# Designing a minibinder for ribosomal protein uL23

The target is large ribosomal subunit protein uL23 from an unclassified member of the Actinomycetota, and the sequence used may represent one domain of it.

Target sequence: MKDPRDIIISPIVSEKSYAAVEQKQYSFYIDPRVDKEEVKKAFEKIFNVTVLSVNTINVKAKPKRLGKSTGYSARMKKAIVKVGKKDKIDFFESTV

The starting design is a 64-residue minibinder with three helices.

Starting sequence: MSELEEAIEEGVEVLNSGRSSRSEIRRAMRRLEREVRKYLKENGEVPPMARITLTVLRFRLQRQ

This is the structural model for those sequences.
Amino acid sequence: MKDPRDIIISPIVSEKSYAAVEQKQYSFYIDPRVDKEEVKKAFEKIFNVTVLSVNTINVKAKPKRLGKSTGYSARMKKAIVKVGKKDKIDFFESTV
Amino acid sequence: MSELEEAIEEGVEVLNSGRSSRSEIRRAMRRLEREVRKYLKENGEVPPMARITLTVLRFRLQRQ
Repeated sequence: MKDPRDIIISPIVSEKSYAAVEQKQYSFYIDPRVDKEEVKKAFEKIFNVTVLSVNTINVKAKPKRLGKSTGYSARMKKAIVKVGKKDKIDFFESTV
Repeated sequence: MSELEEAIEEGVEVLNSGRSSRSEIRRAMRRLEREVRKYLKENGEVPPMARITLTVLRFRLQRQ
């Protein structure tokens, strides 16, 4: 069983991803070995929200911009998580 | 470009580096916390991207 903290690598920040946030959709780079159900469980556990759906997209090796600073040619998977219309995502202070 | 957006981008950059030190990660986290606090005071809410980025930064510190 994968630790939820190891599943989500980083948020994706772009003009498109900011626009999707208004529709409660959030994009992340995630561990390529995990599937939709693992992402859903991890996100729900971490953020205490209801996940309506998860879409995953395989991402080829990164171009020369942001991801090149790593020492390896990482394959990545992108997840797009849609969250229910419950309240805002809670601030995650209690997990410190 | 707002200071909150800059703090978010710094956090994401540090997360994507793979070679960032704990000190660099903590600094990005503290900057983002400060900018989130300002934004909350001015606007009465916290942008989800800021909350998400901050949460992931905290996870990284817990895992190292």

The site spans the target's charged N-terminal segment, a strand carrying S10 and P11, a helix bearing Y18 and V21, a nonpolar patch around F28 and F47, and the C-terminal tail. All structures and binding effects here are computed, and would need confirming by experiment.

Every mutation is in the binder. Each variant is made from and compared with the current lead, the best design so far, which is initially the starting design.

## The first and third helices

What happens when E5R, N16F and R51K are made together?

Predicted binding is improved, and this variant becomes the current lead. Binder R5 reaches target Y18, where glutamate made no lasting contact. Binder F16 trades asparagine's hydrogen bond to target S10 for packing against target Y29 and M76, surfaces suited to an aromatic ring. Binder K51 stays beside target I89 and F91 and adds a hydrogen bond to the I89 backbone. Any of the three could contribute.

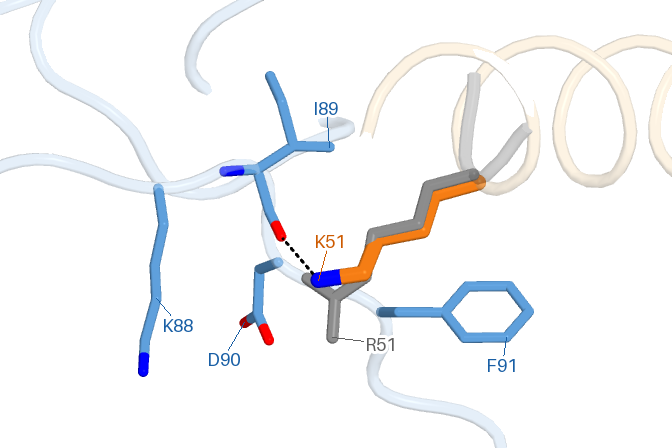
R51K is shown near target K88, I89 and F91, with the old side chain gray, the new one orange and target residues blue. These views use one predicted model apiece and draw its polar contacts as dashes; the description keeps to bonds found in a majority of the models.

How do R5N, F16I and M49W affect the design?

Predicted binding is reduced. Binder N5 hydrogen-bonds to target Y18 instead of resting against it, and binder I16 keeps target Y29 and touches S10 but loses M76. Binder W49 spreads beyond methionine's partners, target Y18 and V21, toward P11 and Y26. That broader footprint is not enough to carry the combination.

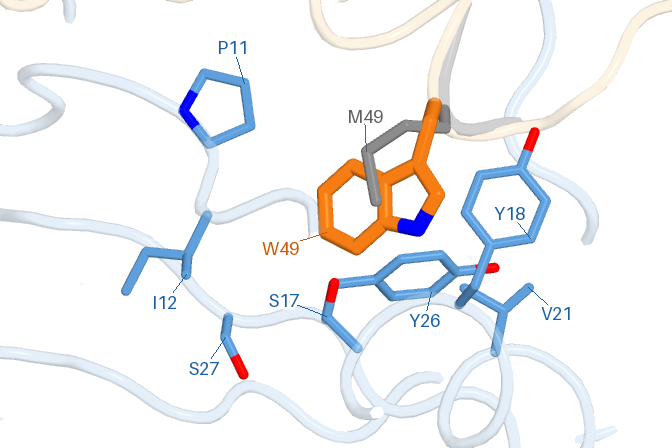
M49W is shown among target P11, S17, Y18, V21 and Y26.

What follows from V56M with R63A?

Predicted binding is essentially unchanged, so the current lead stays. The longer binder M56 reaches past target I8 to P11, F28 and F47, while binder A63 gives up arginine's salt bridges to target D3 and D6. Added nonpolar packing may offset the lost charge pairing.

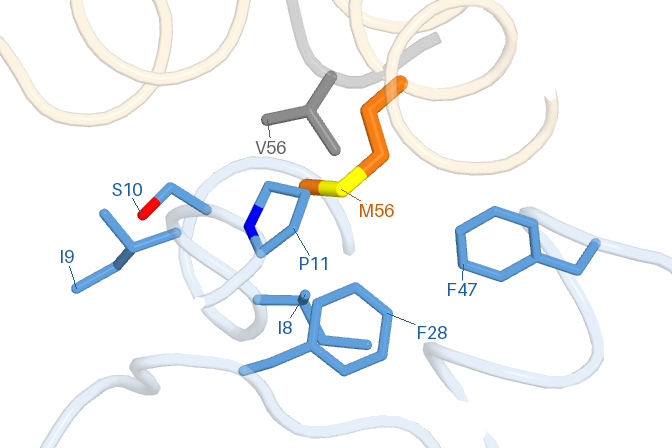
V56M is shown beside target I8, P11, F28 and F47.

How does a variant with F16Y, T53Y and T55F fare?

It is expected to be a much weaker binder, and no reliable bound arrangement emerges. In the current lead, binder T53 grazes target P11 and binder T55 lies against target F47. Rings in place of these small threonines may crowd the interface, though the added hydroxyl at position 16 could also matter.

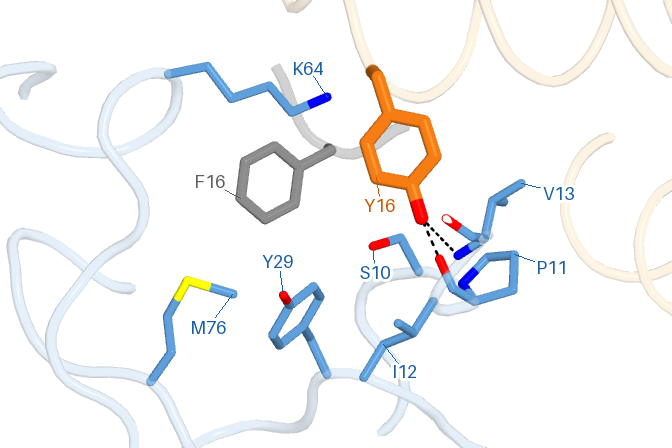
F16Y is shown near target S10, Y29 and M76.

What is the effect of V12A, E24R and Q62E?

This combination improves predicted binding and takes over as the current lead. Binder E62 turns a hydrogen bond with target R5 into a salt bridge, while binder R24, like the glutamate before it, has no stable partner. The smaller binder A12 keeps target P11 and releases V13, which binder I8 and E9 now touch. Helix 1 may be settling closer.

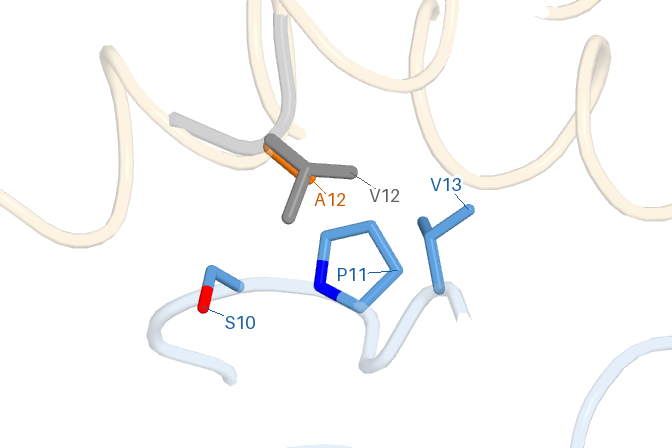
V12A is shown beside target S10, P11 and V13.

## Around target P11 and Y18

What do A12S, L15F and L54T do together?

Predicted binding is sharply reduced. Binder S12 only brushes target P11, although binder F15 extends leucine's contact with target S10 to I9 and P11. Binder T54 still meets target F91, but the binder loses contacts with target E93, T95 and V96. The changes may shift how it sits against the tail.

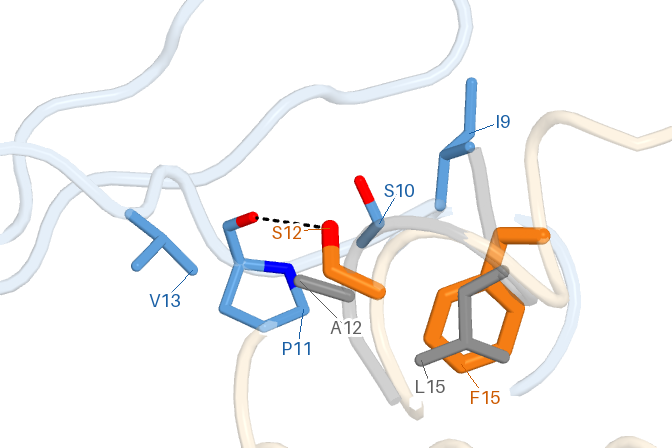
L15F and A12S are shown along target I9, S10, P11 and V13.

And if A12S is paired with V46Q?

A weaker binder is expected. Binder S12 adds a hydrogen bond to the target P11 backbone, and binder Q46, replacing a valine that skims target F91, bonds to the target F92 backbone. Meanwhile binder L54 leaves target F91 and binder R58 loses the target T95 backbone. The new hydrogen bonds may not repay those losses and the cost of shedding water.

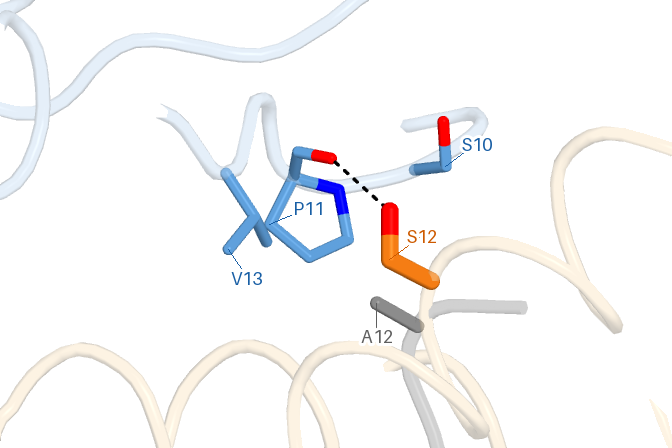
A12S is shown next to target S10, P11 and V13.

How does the design respond to R5Y and L40N?

Predicted binding is reduced. Binder Y5 still lies against target Y18 but, being uncharged, cannot keep the salt bridge that arginine makes with target E15 in the current lead. Binder N40 loses leucine's contact with target E93, and binder R58 lets go of target T95. Either mutation could be responsible.

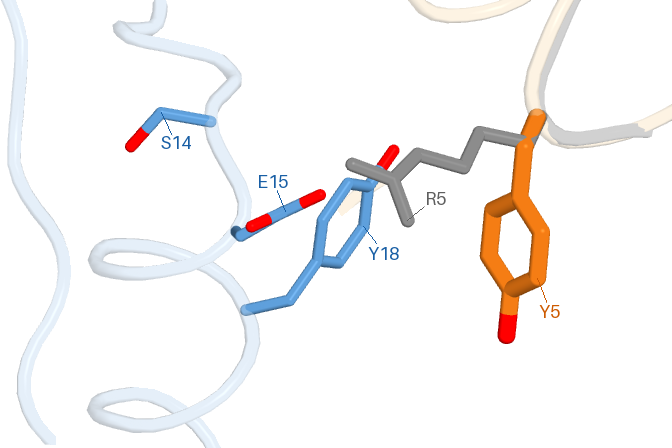
R5Y is shown near target S14, E15 and Y18.

## The target's two ends and its central strand

What results from F16M, E62A and R63Y?

The variant is expected to bind more weakly. Binder M16 retains phenylalanine's partners, target Y29 and M76. Binder A62, however, loses the salt bridge to target R5, and binder Y63 touches target D6 without arginine's salt bridges to D3 and D6. Lost charge pairing is a plausible cause.

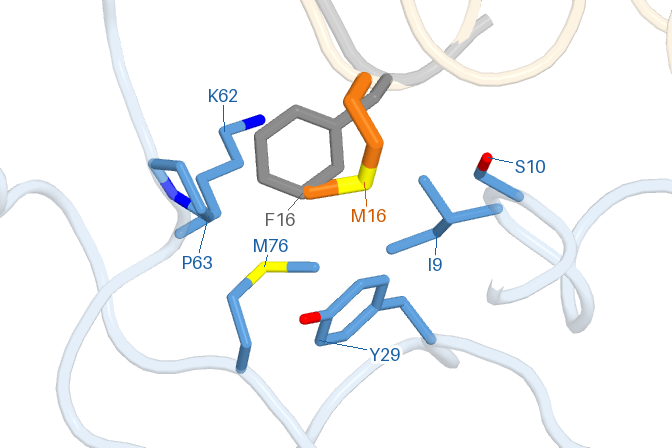
F16M is shown beside target S10, Y29 and M76.

How do E9K, R58K and R63E compare with the current lead?

They reduce predicted binding. Binder K9 loosens its contact with target V13, and binder K58 fails to reproduce arginine's hydrogen bonds to target T95, suggesting that positive charge alone is insufficient there. Binder E63 puts a negative charge near target D6, probably replacing attraction with repulsion.

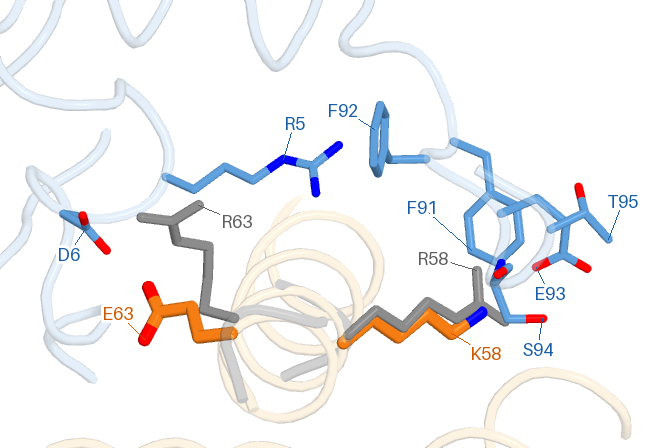
R58K and R63E are shown with target R5, D6, S94 and T95.

What happens with A12V, V36M and F59Y?

Predicted binding is reduced. Binder V12 regains target V13 while binder I8 and E9 lose it, reversing the earlier exchange, so valine may prop helix 1 away. Binder M36 moves from target V96 to F91, and binder Y59 keeps phenylalanine's contacts with target R5 and I46.

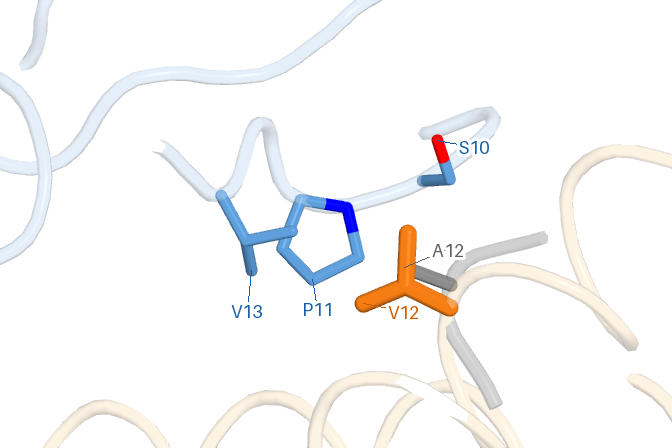
A12V is shown against target S10, P11 and V13.

What do E9A and R26E bring?

Predicted binding is greatly improved, making this variant the current lead. The contacts do not explain the gain: binder A9 only grazes target V13, binder I8 also loosens there, and position 26 has no lasting partner before or after. Alanine's preference for helices, or a better charge balance in the arginine-rich helix 2, might help the binder hold its shape.

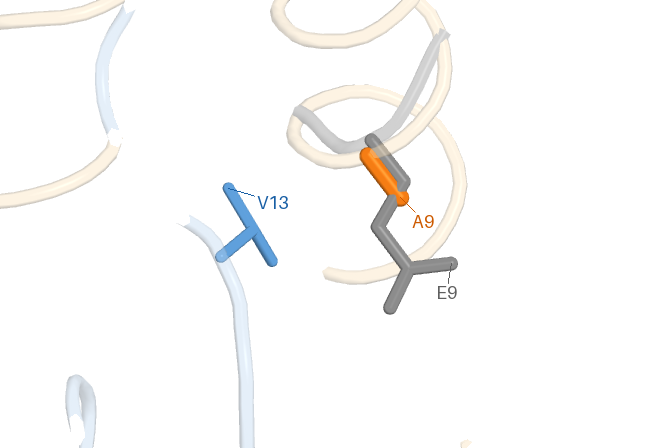
E9A is shown near target V13.

## The nonpolar center and its rim

How does the combination of I8T, L40E and F59M fare?

A much weaker binder is expected. Binder T8, like isoleucine, hardly meets the target. Binder E40 loses leucine's contact with target E93, perhaps through repulsion between the acids. Binder M59 still touches target R5 and I46, but a flexible chain may cover them less well than a flat ring.

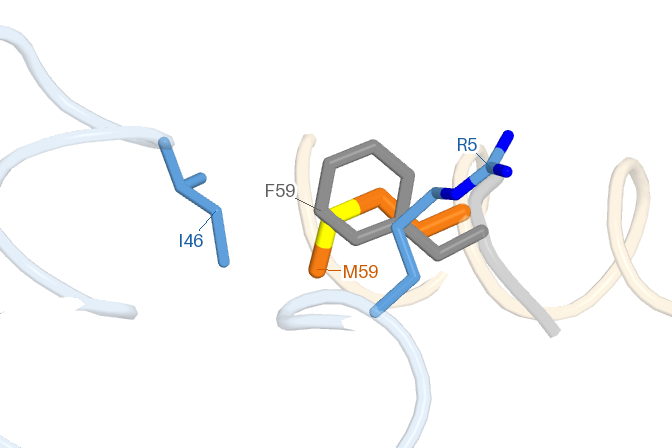
F59M is shown against target R5 and I46.

What if F59M comes with M29R and M49L?

Predicted binding is again greatly reduced. Position 29 has no steady target contact with either residue. Binder L49 keeps target Y18 and V21 but swaps V13 for S17, and binder M59 keeps its partners. Contacts with target E93 and V96 disappear. The recurrence casts suspicion on F59M without isolating it.

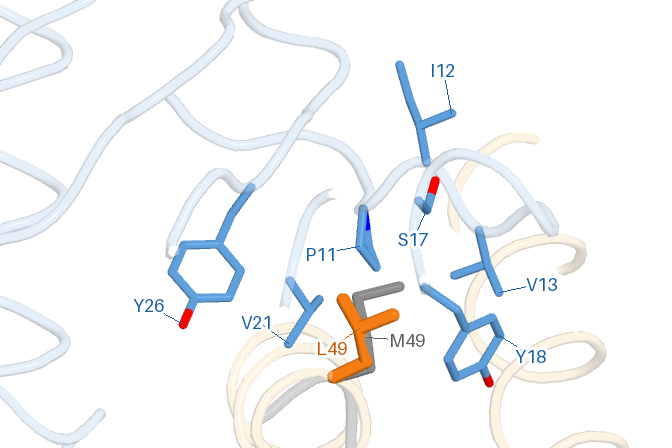
M49L is shown among target V13, S17, Y18 and V21.

What is the outcome of V46L, I52K and V56I?

Predicted binding is drastically reduced, with no dependable docked structure. In the current lead, binder V46 rests on target F91, binder V56 skims target I8 and I9, and binder I52 nestles among target Y26, F28, F47 and I89. Burying lysine's charge in that nonpolar patch seems the likeliest problem, since the other mutations are conservative.

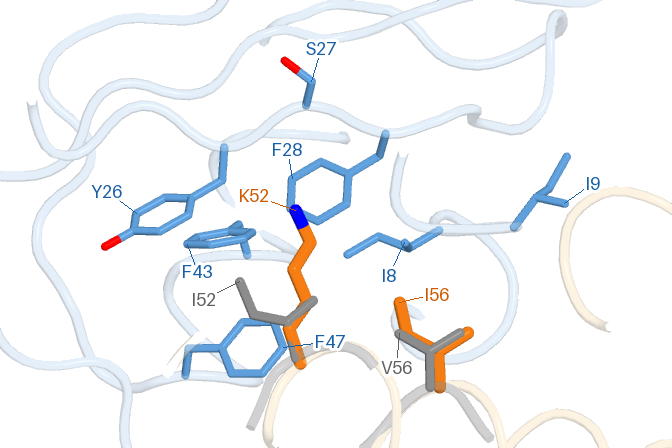
I52K and V56I are shown near target I8, Y26, F28 and F47, with the variant laid onto the earlier design's pose.

How do R5K and L40V affect the design?

It is expected to be a far weaker binder. Binder K5 keeps target Y18 but loses the salt bridge to target E15 despite retaining its charge. The shorter binder V40 no longer meets target E93, and other contacts with target I89, F91 and V96 fall away. Reach and shape appear to matter even within a chemical class.

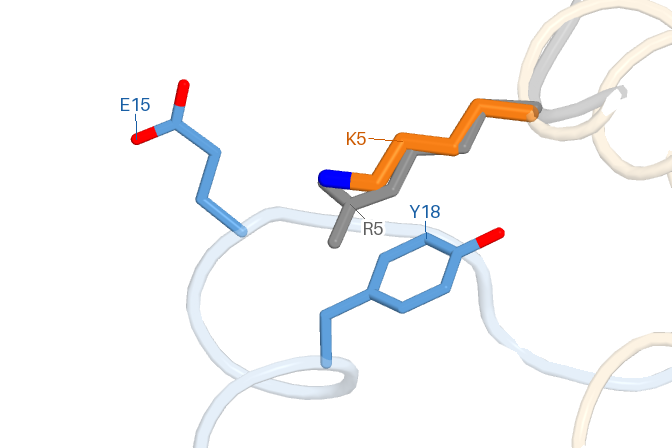
R5K is shown beside target E15 and Y18.

What follows from F16Y, R19E and T55L?

Predicted binding is strongly reduced. Binder Y16 keeps target Y29 but loses M76, and position 19, in a loop, has no regular partner with either charge. Binder L55 adds target F91 to threonine's contact with F47, while contacts with target E93 and T95 are lost. Extra bulk at position 55 may displace the tail.

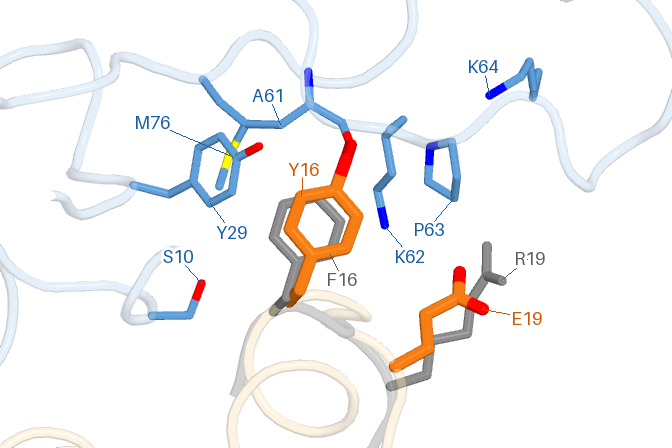
F16Y and R19E are shown with target Y29, K62, K64 and M76.

What do R19S, V46F and I52T do?

They reduce predicted binding by a wide margin. Binder S19 remains without a partner. Binder F46 spreads from target F91 to D90 and F92, while binder K51 loses its bond to the target I89 backbone. Binder T52 keeps isoleucine's neighbors, but its smaller, polar side chain probably fills the nonpolar patch poorly.

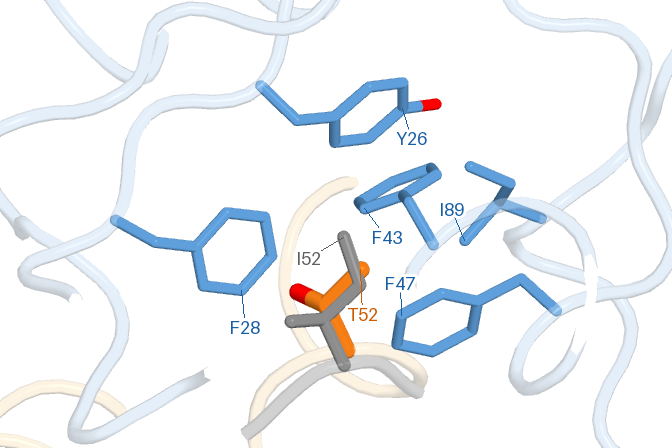
I52T is shown among target Y26, F28, F47 and I89.

How does a variant with T55R, F59M and R63A perform?

Much weaker binding is expected. Binder R55 adds a hydrogen bond to the target I46 backbone but brings a large charged group beside nonpolar F47. Binder M59 retains target R5 and I46, binder A63 drops the salt bridges to target D3 and D6, and contacts with target E93 and V96 vanish. R63A was tolerated alongside V56M, which hints that the other mutations matter more.

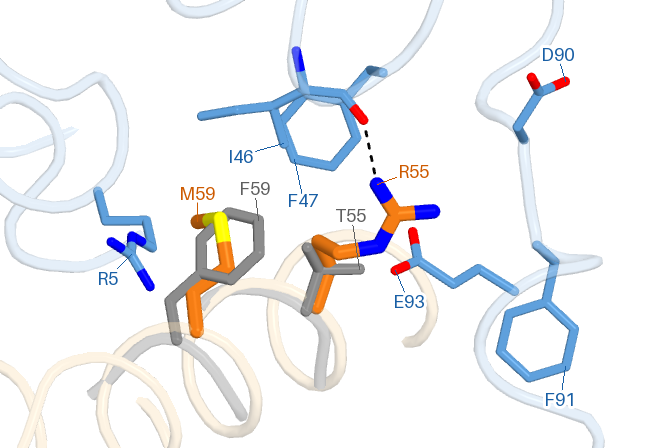
T55R and F59M are shown with target R5, I46 and F47.

## What this target wants from a binder

The best design overall carries E5R, E9A, V12A, N16F, E24R, R26E, R51K and Q62E. Its modelled interface is confident, and it is expected to be a much stronger binder than the starting design.

Final sequence: MSELREAIAEGAEVLFSGRSSRSRIERAMRRLEREVRKYLKENGEVPPMAKITLTVLRFRLERQ

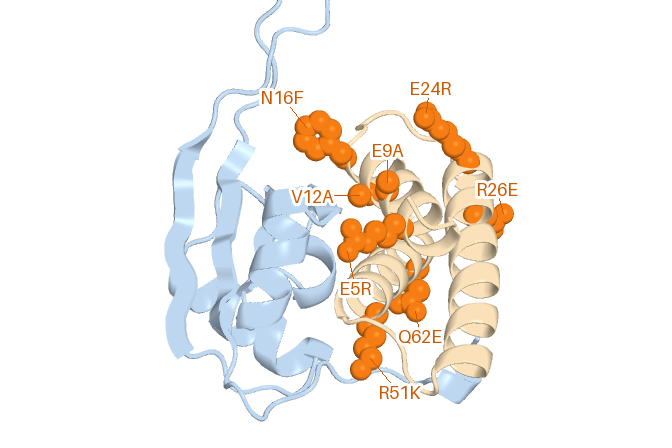
The final complex is shown with the target pale blue, the binder pale orange and side chains that differ from the start as orange spheres.

Because mutations came in groups, each positional preference is an inference. At the center, the predictions favor nonpolar binder I52 against target Y26, F28, F47 and I89, a small T55 beside target F47, M49 against target Y18 and V21, and F59 over target R5 and I46. Along helix 1, they favor a small A12 at target P11, aromatic F16 at target Y29 and M76, and arginine at position 5 for target E15 and Y18.

At the rim, they favor binder E62 opposite target R5 and binder R63 opposite target D3 and D6. Binder L40, K51 and R58 hold the target's tail through packing and hydrogen bonds. Binder A9 and E26 are favored as a pair, despite having little or no target contact.

The predictions argue against polar or charged residues at binder position 52, bulk at 55, methionine at 59, acids facing target D6 or E93, and changes that loosen the target's tail.